The target is a DUF306 domain-containing protein from Paracoccus, and the sequence used here may be a single domain of it. The site combines a patch of beta strands with neighbouring loops, including a stretch rich in proline and glycine near the N-terminus.

The target sequence: MRLPVPLGLILPLLAACAPTGPAVPGGPEAWRVLSVGEARPPQGTSPVIRFEPGGRVSGTGACNGFFGPGQITPPVRIGPLGATLMACAPAAMEFDALLHAALGRVDGAAPQPGGQLDLTAAGRPVVRLGSAPAP

The binder is a 120-residue nanobody, which starts as: QVQLVESGGGLVQPGGSLRLSCAASGFTLSDHPNSWVRQAPGEGFEWVSSISKDGTIKDGDSAKGRFTTSRDDAKNTLYLQMSNLQPEDTGVYYCATMILDEDGLPRMSWGQGTQVTVSS

Predicted structure:
């Protein structure tokens, strides 16, 4: 006769709710643009960049949307990007020009504490990204 | 589901005309700014034109005098009427629209593109 199986095996359940993706991208997740160099997005704007599978990048600046090739896994490269060219407040258009110039220089990506991600050029942060804000 | 589908491309001789269409589904096109963008073979992207929510049109230098952008709100469709086409107009033409995703974050949506080839 076989012995009864013991009933006391309790495996702790880890409630892994990850509505935000990992700090290193692996899917279409929005990253909020915190700064380009020392420049911060103009008040009232929410620039966002998304890294999508298949080496695609999309997003919006402070003014205009953009898209094109890119990846933040090695070899790290973003662009060349296409963009809309709607007229906006001058500060928003100026921020977008800074953002696109910086993205074109990116050759690295460095995860940071707090779920932040720095896009780097020659080891220096040129675009700082944060987790997508909650609605 | 948000979709943009471009159509109307094809082969045309220099000086010819084409009308491109971009049918939108899953959202209302006139609630957002819309743009035409193109990519020539082996090159980066070039902005062609945009139309704002209120219908204000802005053309890139390559489009001025030759291309007309319009939007038919009843059909939820963006158009690009191209005339006097030249070989440098050859490329894949995309429509692009910025929308909000389910979490309220901005997202650029674009279609698969339609090929325009201008060849003698």
């Amino acid at each position: 006769m076989r012995l009864p199986v013991p009933l006391g095996l309790i495996l702790p359940l880890l409630a892994a709710c990850a509505p935000t993706g990992p700090a290193v991208p692996g899917g279409p997740e929005a990253w909020r643009v915190l700064s380009v160099g020392e420049a911060r997005p103009p008040q009232g704007t929410s620039p966002v960049i998304r890294f999508e599978p298949g080496g695609r990048v999309s997003g919006t600046g402070a003014c205009n949307g953009f898209f094109g090739p890119g990846q933040i896994t090695p070899p790290v490269r973003i662009g060349p990007l296409g963009a809309t060219l709607m007229a906006c407040a001058p500060a928003a258009m100026e921020f977008d020009a800074l953002l696109h110039a910086a993205l074109g220089r990116v050759d690295g990506a460095a995860p940071q504490p707090g779920g932040q991600l720095d896009l780097t050029a020659a080891g220096r942060p040129v675009v700082r990204l944060g987790s997508a804000p909650a609605p | 589901q948000v979709q943009l589908v471009e159509s109307g491309g094809g082969l045309v001789q220099p000086g010819g005309s084409l009308r491109l269409s971009c049918a939108a589904s899953g959202f209302t096109l006139s609630d957002h700014p819309n743009s035409w963008v193109r990519q020539a073979p082996g090159e980066g992207f070039e902005w062609v034109s945009s139309i704002s929510k209120d219908g204000t049109i802005k053309d890139g230098d390559s489009a001025k005098g030759r291309f007309t952008t319009s939007r038919d709100d009843a059909k939820n469709t963006l158009y690009l009427q191209m005339s006097n086409l030249q070989p440098e107009d050859t490329g894949v033409y995309y429509c692009a629209t910025m929308i909000l995703d389910e979490d309220g974050l901005p997202r650029m949506s674009w279609g698969q593109g339609t090929q325009v080839t201008v060849s003698s």

Residues are numbered sequentially along each chain, not by an antibody scheme. Every structure here is a computed model, and every binding outcome is a prediction drawn from those models. Each trial makes replacements in the working design, the best binder so far. At first this is the starting nanobody, which has no reliable modelled position on the target.

The first trial puts glycine in place of Ser35 in CDR1 and leucine in place of Ala96 in CDR3: a worse binder, by prediction. One replacement removes a small polar side chain and the other adds bulk. Neither version docks convincingly, so contacts cannot explain the loss, and the start is kept.

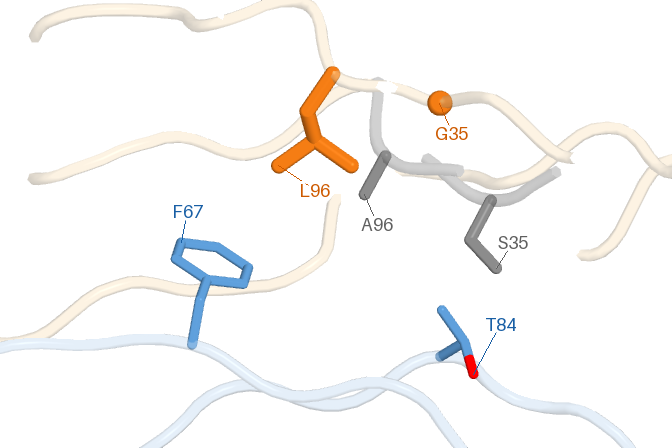
Leucine in place of Ala96 and glycine in place of Ser35 near the target's Phe67 and Thr84, with old side chains gray, new ones orange and target residues blue. Dashes in these pictures mark polar contacts in a single prediction; the text counts only contacts that most of the models share.

With tyrosine in place of Ser52 in CDR2 and methionine in place of Leu105 in CDR3, predicted engagement is comparable to the working design's. The added aromatic ring and the more flexible hydrophobic chain leave the placement uncertain, and neither is carried forward.

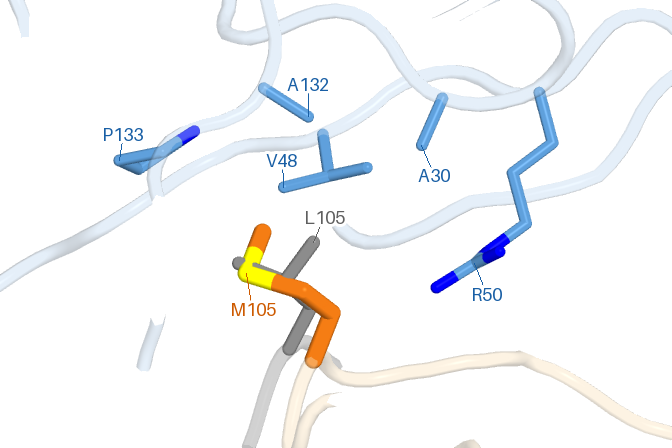
Methionine in place of Leu105, with the target's Ala30, Val48 and Arg50.

Phenylalanine in place of Ile51 in CDR2, together with aspartate in place of Leu105, points to a possible loss of affinity in the model. The pair enlarges one hydrophobic residue and swaps another for a charge. With no dependable complex to inspect, the cause is unclear, and the start stands.

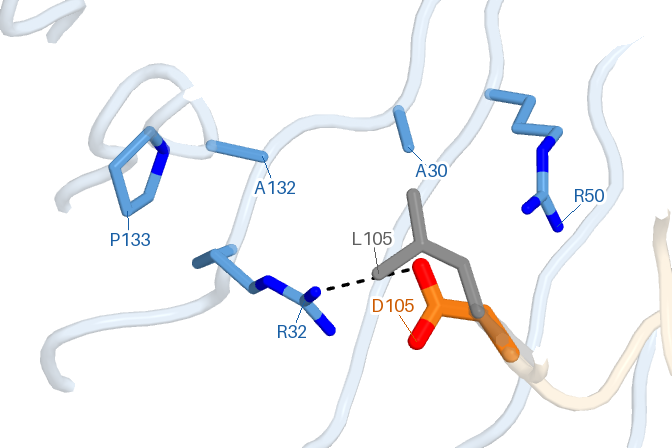
Aspartate in place of Leu105, with the target's Ala30, Arg32 and Arg50.

Given asparagine in place of Ser52 and tyrosine in place of Arg107 in CDR3, the nanobody is predicted to bind more strongly. It now takes up a definite position, with Tyr107 resting against the target's Arg50, while Asn52 finds no lasting partner. An aromatic ring is plausibly a better neighbour for arginine than another positive charge, although the two replacements are not tested separately. Both enter the working design.

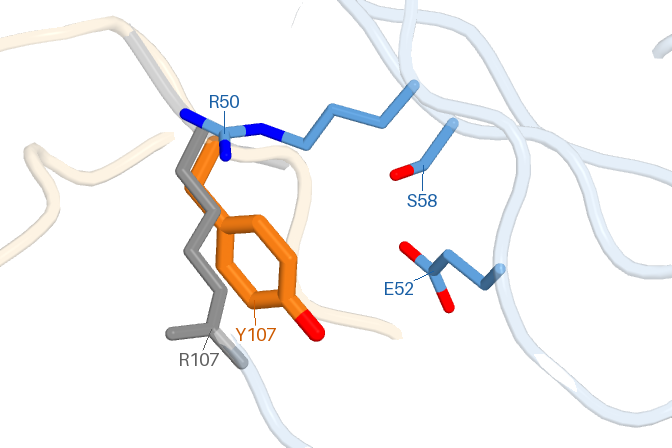
Tyrosine in place of Arg107, with the target's Arg50, Glu52 and Ser58.

With asparagine in place of His32 in CDR1, computed affinity probably stays level. The histidine has no consistent contact, whereas asparagine lies against the target's Pro19 and hydrogen-bonds to the backbone of Thr20. Meanwhile the binder's Pro106 loses the target's Val48, which may cancel the gain. Histidine stays.

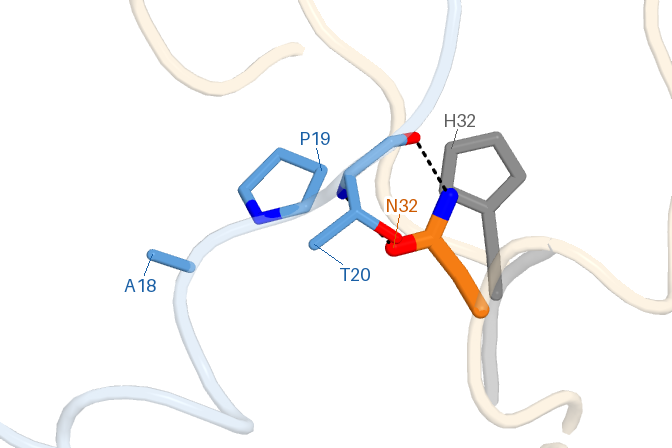
Asparagine in place of His32 near the target's Ala18, Pro19 and Thr20, with the old binder laid onto the new pose.

Leucine in place of Asp101 in CDR3 makes a stronger predicted hit. The aspartate's salt bridge to the target's Arg50 gives way to nonpolar contact with Val24 and Gly27, and the nanobody shifts. Its Leu100 gains the target's Ala23, and its Glu102 gains Ala23 and Val24, while its Trp47 and Pro106 part from the target's Leu85 and Val48, respectively. A closer fit between CDR3 and this largely nonpolar loop appears to outweigh the salt bridge. Leu101 is carried forward.

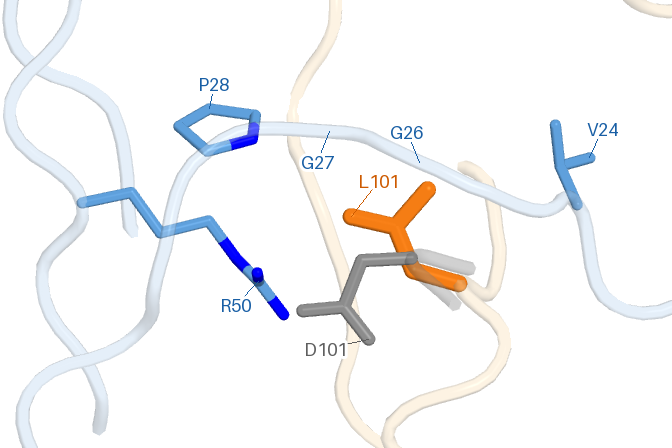
Leucine in place of Asp101 near the target's Val24, Gly27 and Arg50, with the old binder laid onto the new pose.

Next come serine in place of Pro33 in CDR1 and glycine in place of Leu105: a worse binder in the model. Position 33 has no regular partner either way. Leu105 sits against the target's Val48 and makes a backbone hydrogen bond to Arg50, but glycine only brushes Pro25. The nanobody moves, regaining the target's Leu85 through Trp47, while its Val2 leaves the target's Val24 and its Phe45 leaves Gly68 and Pro69. Either replacement could loosen its loop, and both are dropped.

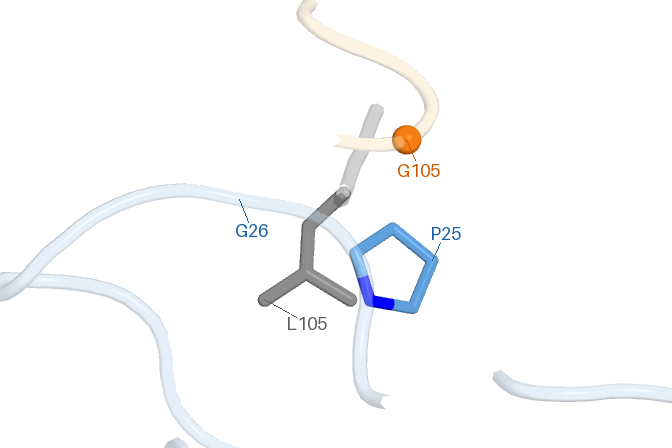
Glycine in place of Leu105 near the target's Pro25 and Gly26, with the old binder laid onto the new pose.

Phenylalanine in place of Leu100 and valine in place of Leu105, both in CDR3, reduce predicted engagement. Leu100 nestles against the target's Pro19 and Ala23 and forms a backbone-to-backbone hydrogen bond with Val24, none of which phenylalanine maintains. The shorter valine only grazes the target's Val48 and Arg50. The binder shifts, and although its Trp47 reaches the target's Leu85, its Val2, Ile99 and Leu101 all lose the target's Val24. Shape seems to matter as well as hydrophobicity, and both leucines stay.

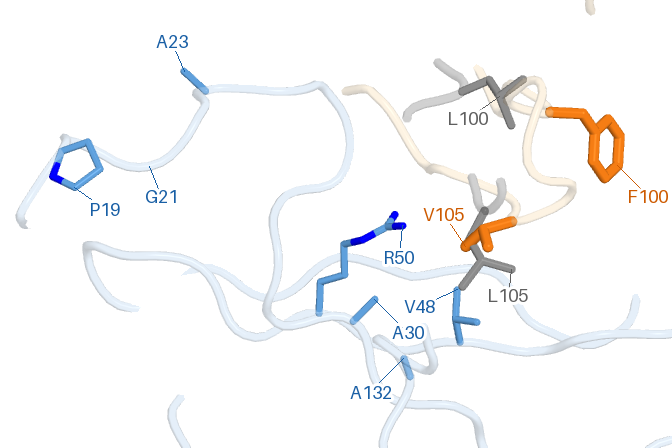
Valine in place of Leu105 and phenylalanine in place of Leu100, with the target's Pro19, Ala23, Val48 and Arg50.

For threonine in place of the binder's Gly26 in CDR1 and arginine in place of Ala96, the model flags a possible large loss of affinity. The glycine lightly touches the target's Val24, and the alanine sits against Phe67. The variant no longer docks reliably and is set aside. A long, charged side chain may not fit where a methyl group meets that ring, though the threonine could also be responsible.

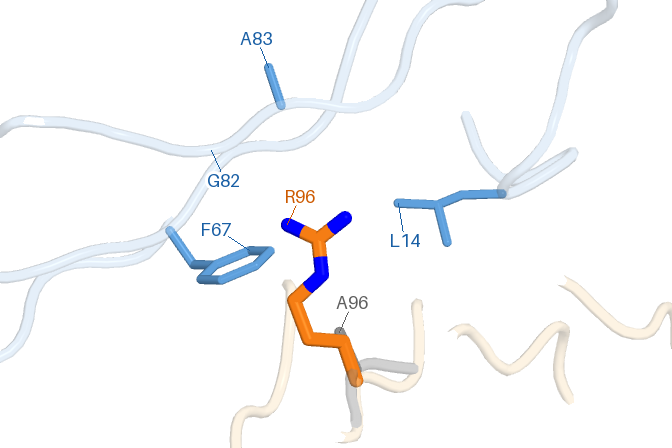
Arginine in place of Ala96 near the target's Phe67, Gly82 and Ala83, with the variant laid onto the earlier design's pose.

With glycine in place of Ser35 and aspartate in place of Leu105, the binder is expected to bind far more weakly. Ser35 makes only glancing contact with the target's Leu13, while Leu105 meets Val48 and Arg50. After the replacements, no trustworthy placement remains. Aspartate is probably a poor partner for the target's valine, even with an arginine nearby, but the glycine's share is unknown. Neither is kept.

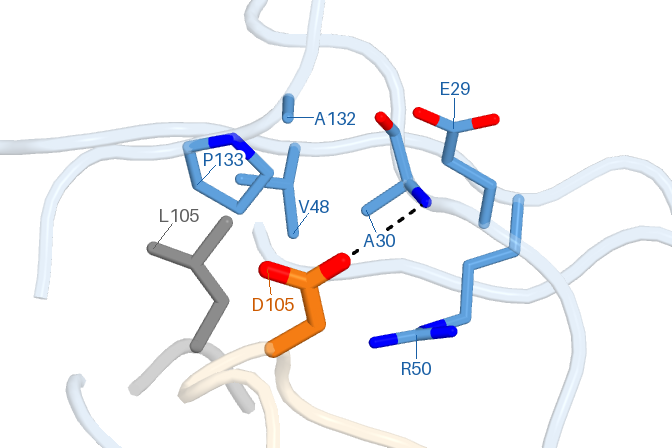
Aspartate in place of Leu105, with the target's Glu29, Val48 and Arg50.

With arginine in place of Ser35 and tyrosine in place of Leu101, modelled affinity probably sinks far below the working design's. The serine's light touch on the target's Leu13 and the leucine's fit against Val24 and Gly27 give way to an uncertain pose. Both new side chains are larger, so crowding at either position is plausible. The pair is discarded.

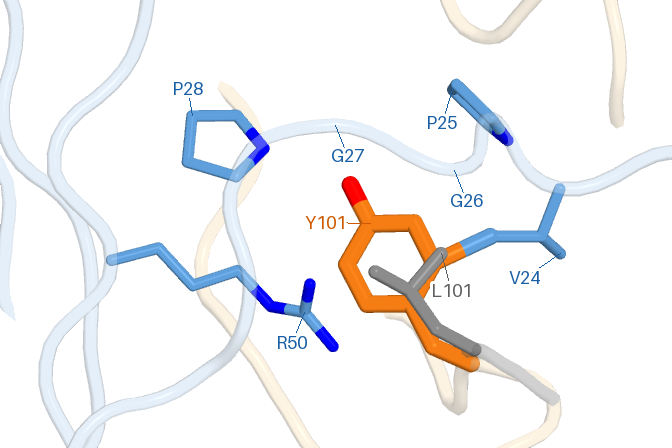
Tyrosine in place of Leu101, with the target's Val24, Gly27, Pro28 and Arg50.

Tyrosine in place of Met98 in CDR3 gives a weaker predicted hit. Methionine only skims the target's Pro19, Thr60 and Gly65. Tyrosine presses against these and Ala18, and hydrogen-bonds to Thr60. The contacts look richer and so do not explain the result, though the ring may be hard to accommodate here. Methionine stays.

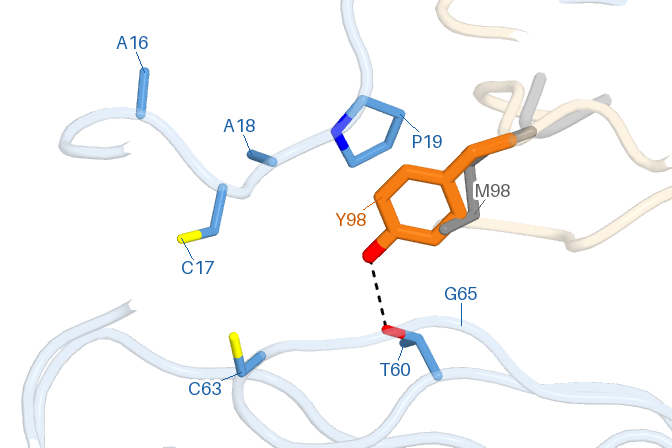
Tyrosine in place of Met98, with the target's Ala18, Pro19, Thr60 and Gly65.

Another trial combines asparagine in place of His32 with proline in place of Met98: a far better predicted binder. Where histidine now just brushes the target's Thr20, asparagine hydrogen-bonds to its backbone and lies against Pro19. Proline keeps only the methionine's faint contact with Pro19. Elsewhere, the binder's Asp31 gains the target's Gly21, and its Trp47 recovers the target's Leu85.

Proline may help by stiffening CDR3 or making room. Asparagine alone made little difference earlier, but that was before Leu101 arrived and the pose shifted, so the credit belongs to the pair. Both join the working design.

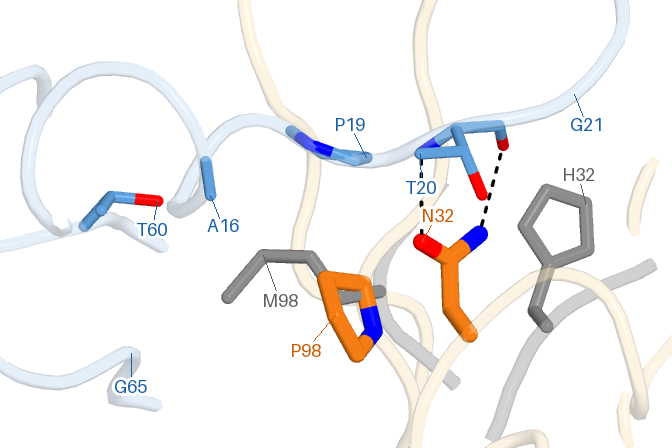
Proline in place of Met98 and asparagine in place of His32, with the target's Pro19, Thr20, Gly21 and Thr60.

Isoleucine in place of Leu105 lowers computed engagement. It keeps the contact with the target's Val48 and the backbone hydrogen bond to Arg50, and adds Ala30, but the neighbouring binder residue Pro106 loses the target's Thr60. Branching closer to the backbone may nudge this part of CDR3 out of position. Leucine is retained.

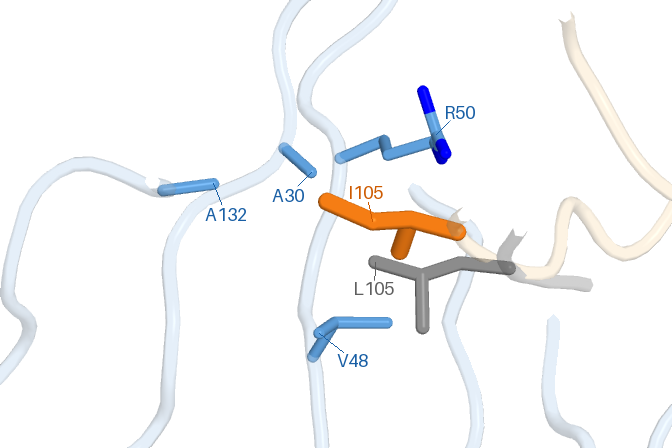
Isoleucine in place of Leu105, with the target's Ala30, Val48 and Arg50.

Leucine in place of Asn32 signals a possible drop in predicted affinity. It still rests on the target's Pro19, but its side chain cannot hydrogen-bond to Thr20, and the binder's Asp31 loses the target's Gly21. New contacts from the binder's Tyr94 and Leu101, to the target's Phe67 and Arg50 respectively, apparently do not compensate. This suggests that the polar group matters in the current pose, and asparagine stays.

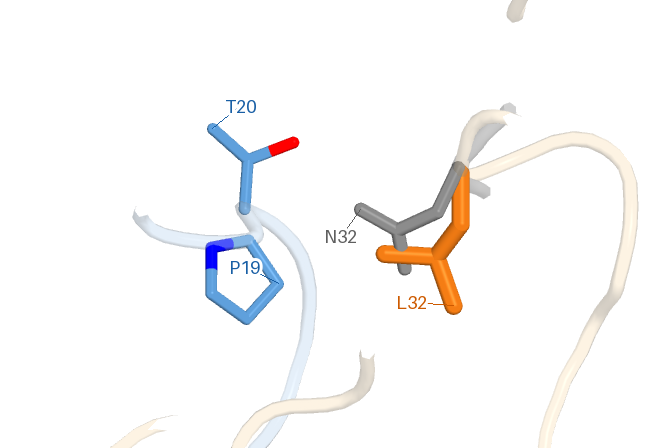
Leucine in place of Asn32, with the target's Pro19 and Thr20.

With aspartate in place of Asn32, the binder is predicted to bind about as strongly as the working design. Aspartate keeps the contact with the target's Pro19 and hydrogen-bonds to the backbone of both Thr20 and Gly21. The binder's Tyr94 and Leu101 make the same gains as in the leucine variant, while its Glu102 loses the target's Ala23. A compact side chain that can bond to the backbone seems sufficient, charged or not. The working design keeps asparagine.

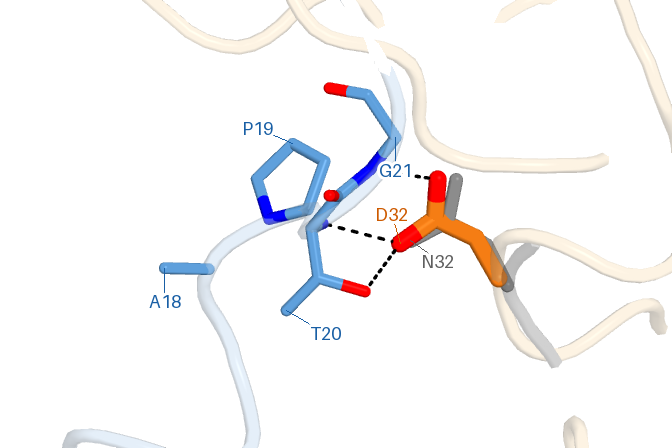
Aspartate in place of Asn32, with the target's Pro19, Thr20 and Gly21.

With tryptophan in place of Leu101 and tyrosine in place of Glu102 in CDR3, predicted affinity probably falls far below the working design's. Tryptophan keeps the leucine's contacts with the target's Val24 and Gly27, extends to Gly26, Pro28 and Arg50, and hydrogen-bonds to the Gly26 backbone. Tyrosine preserves the glutamate's backbone bond to the target's Val24 and its contact with Pro25, but trades close contact with Ala23 and Val24 for Gly26. These changes do not readily explain so large a loss, though adjacent bulky rings may strain the loop. Neither is adopted.

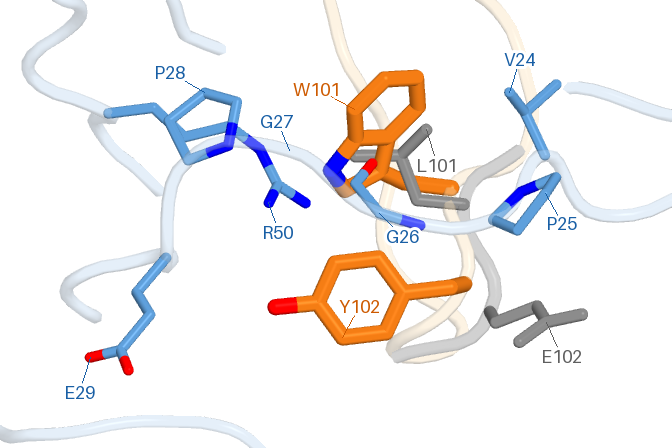
Tryptophan in place of Leu101 and tyrosine in place of Glu102, with the target's Val24, Pro25, Gly26, Pro28 and Arg50.

The best design overall carries Asn32, Asn52, Pro98, Leu101 and Tyr107. It is predicted to bind far better than the start, and its interface is modelled with confidence.

Its sequence: QVQLVESGGGLVQPGGSLRLSCAASGFTLSDNPNSWVRQAPGEGFEWVSSINKDGTIKDGDSAKGRFTTSRDDAKNTLYLQMSNLQPEDTGVYYCATPILLEDGLPYMSWGQGTQVTVSS

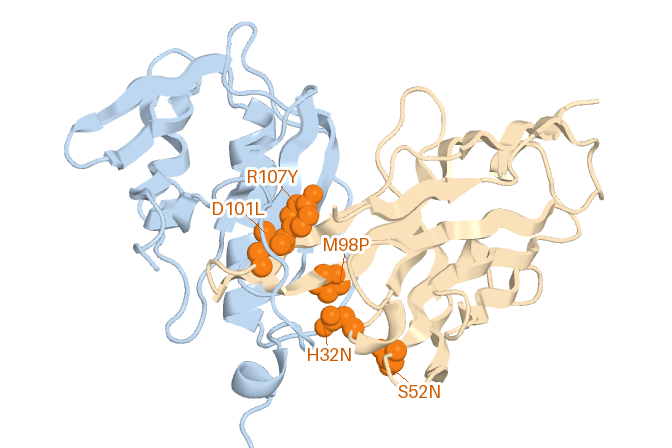
The whole final complex, with the target pale blue, the binder pale orange and the side chains that differ from the start as orange spheres.

The predictions favor a binder that holds the target's N-terminal loop and its strands together. Along the loop, binder residues 99 to 102 gather around the target's Val24, with Leu100 and Glu102 bonding to its backbone and a medium-sized hydrophobic residue, leucine, favored at 101. Position 32 suits asparagine or aspartate, which can lie on the target's Pro19 and bond to the Thr20 backbone. Proline at 98 is favored in combination with Asn32.

On the strands, the target's Arg50 is the hub. It forms a salt bridge with the binder's Asp103, hydrogen-bonds to the backbone of Leu105 and Pro106, and meets the ring of Tyr107, which also bonds to the target's Glu52. Position 105 favors leucine against the target's Val48, even over isoleucine. The binder's Val37, Phe45, Ala96 and Trp110 supply a hydrophobic surface for the target's Phe67, and its Trp47 covers the target's Leu85.

The models argue against tyrosine at binder position 98 and leucine at 32. On the less certain evidence of paired replacements, they also disfavor aromatic rings at 100 to 102, bulk at 96, glycine or arginine at 35, and glycine, valine or aspartate at 105. Extra contacts alone do not ensure better predicted binding here, and the favored side chains are those that leave the neighbouring interactions in place.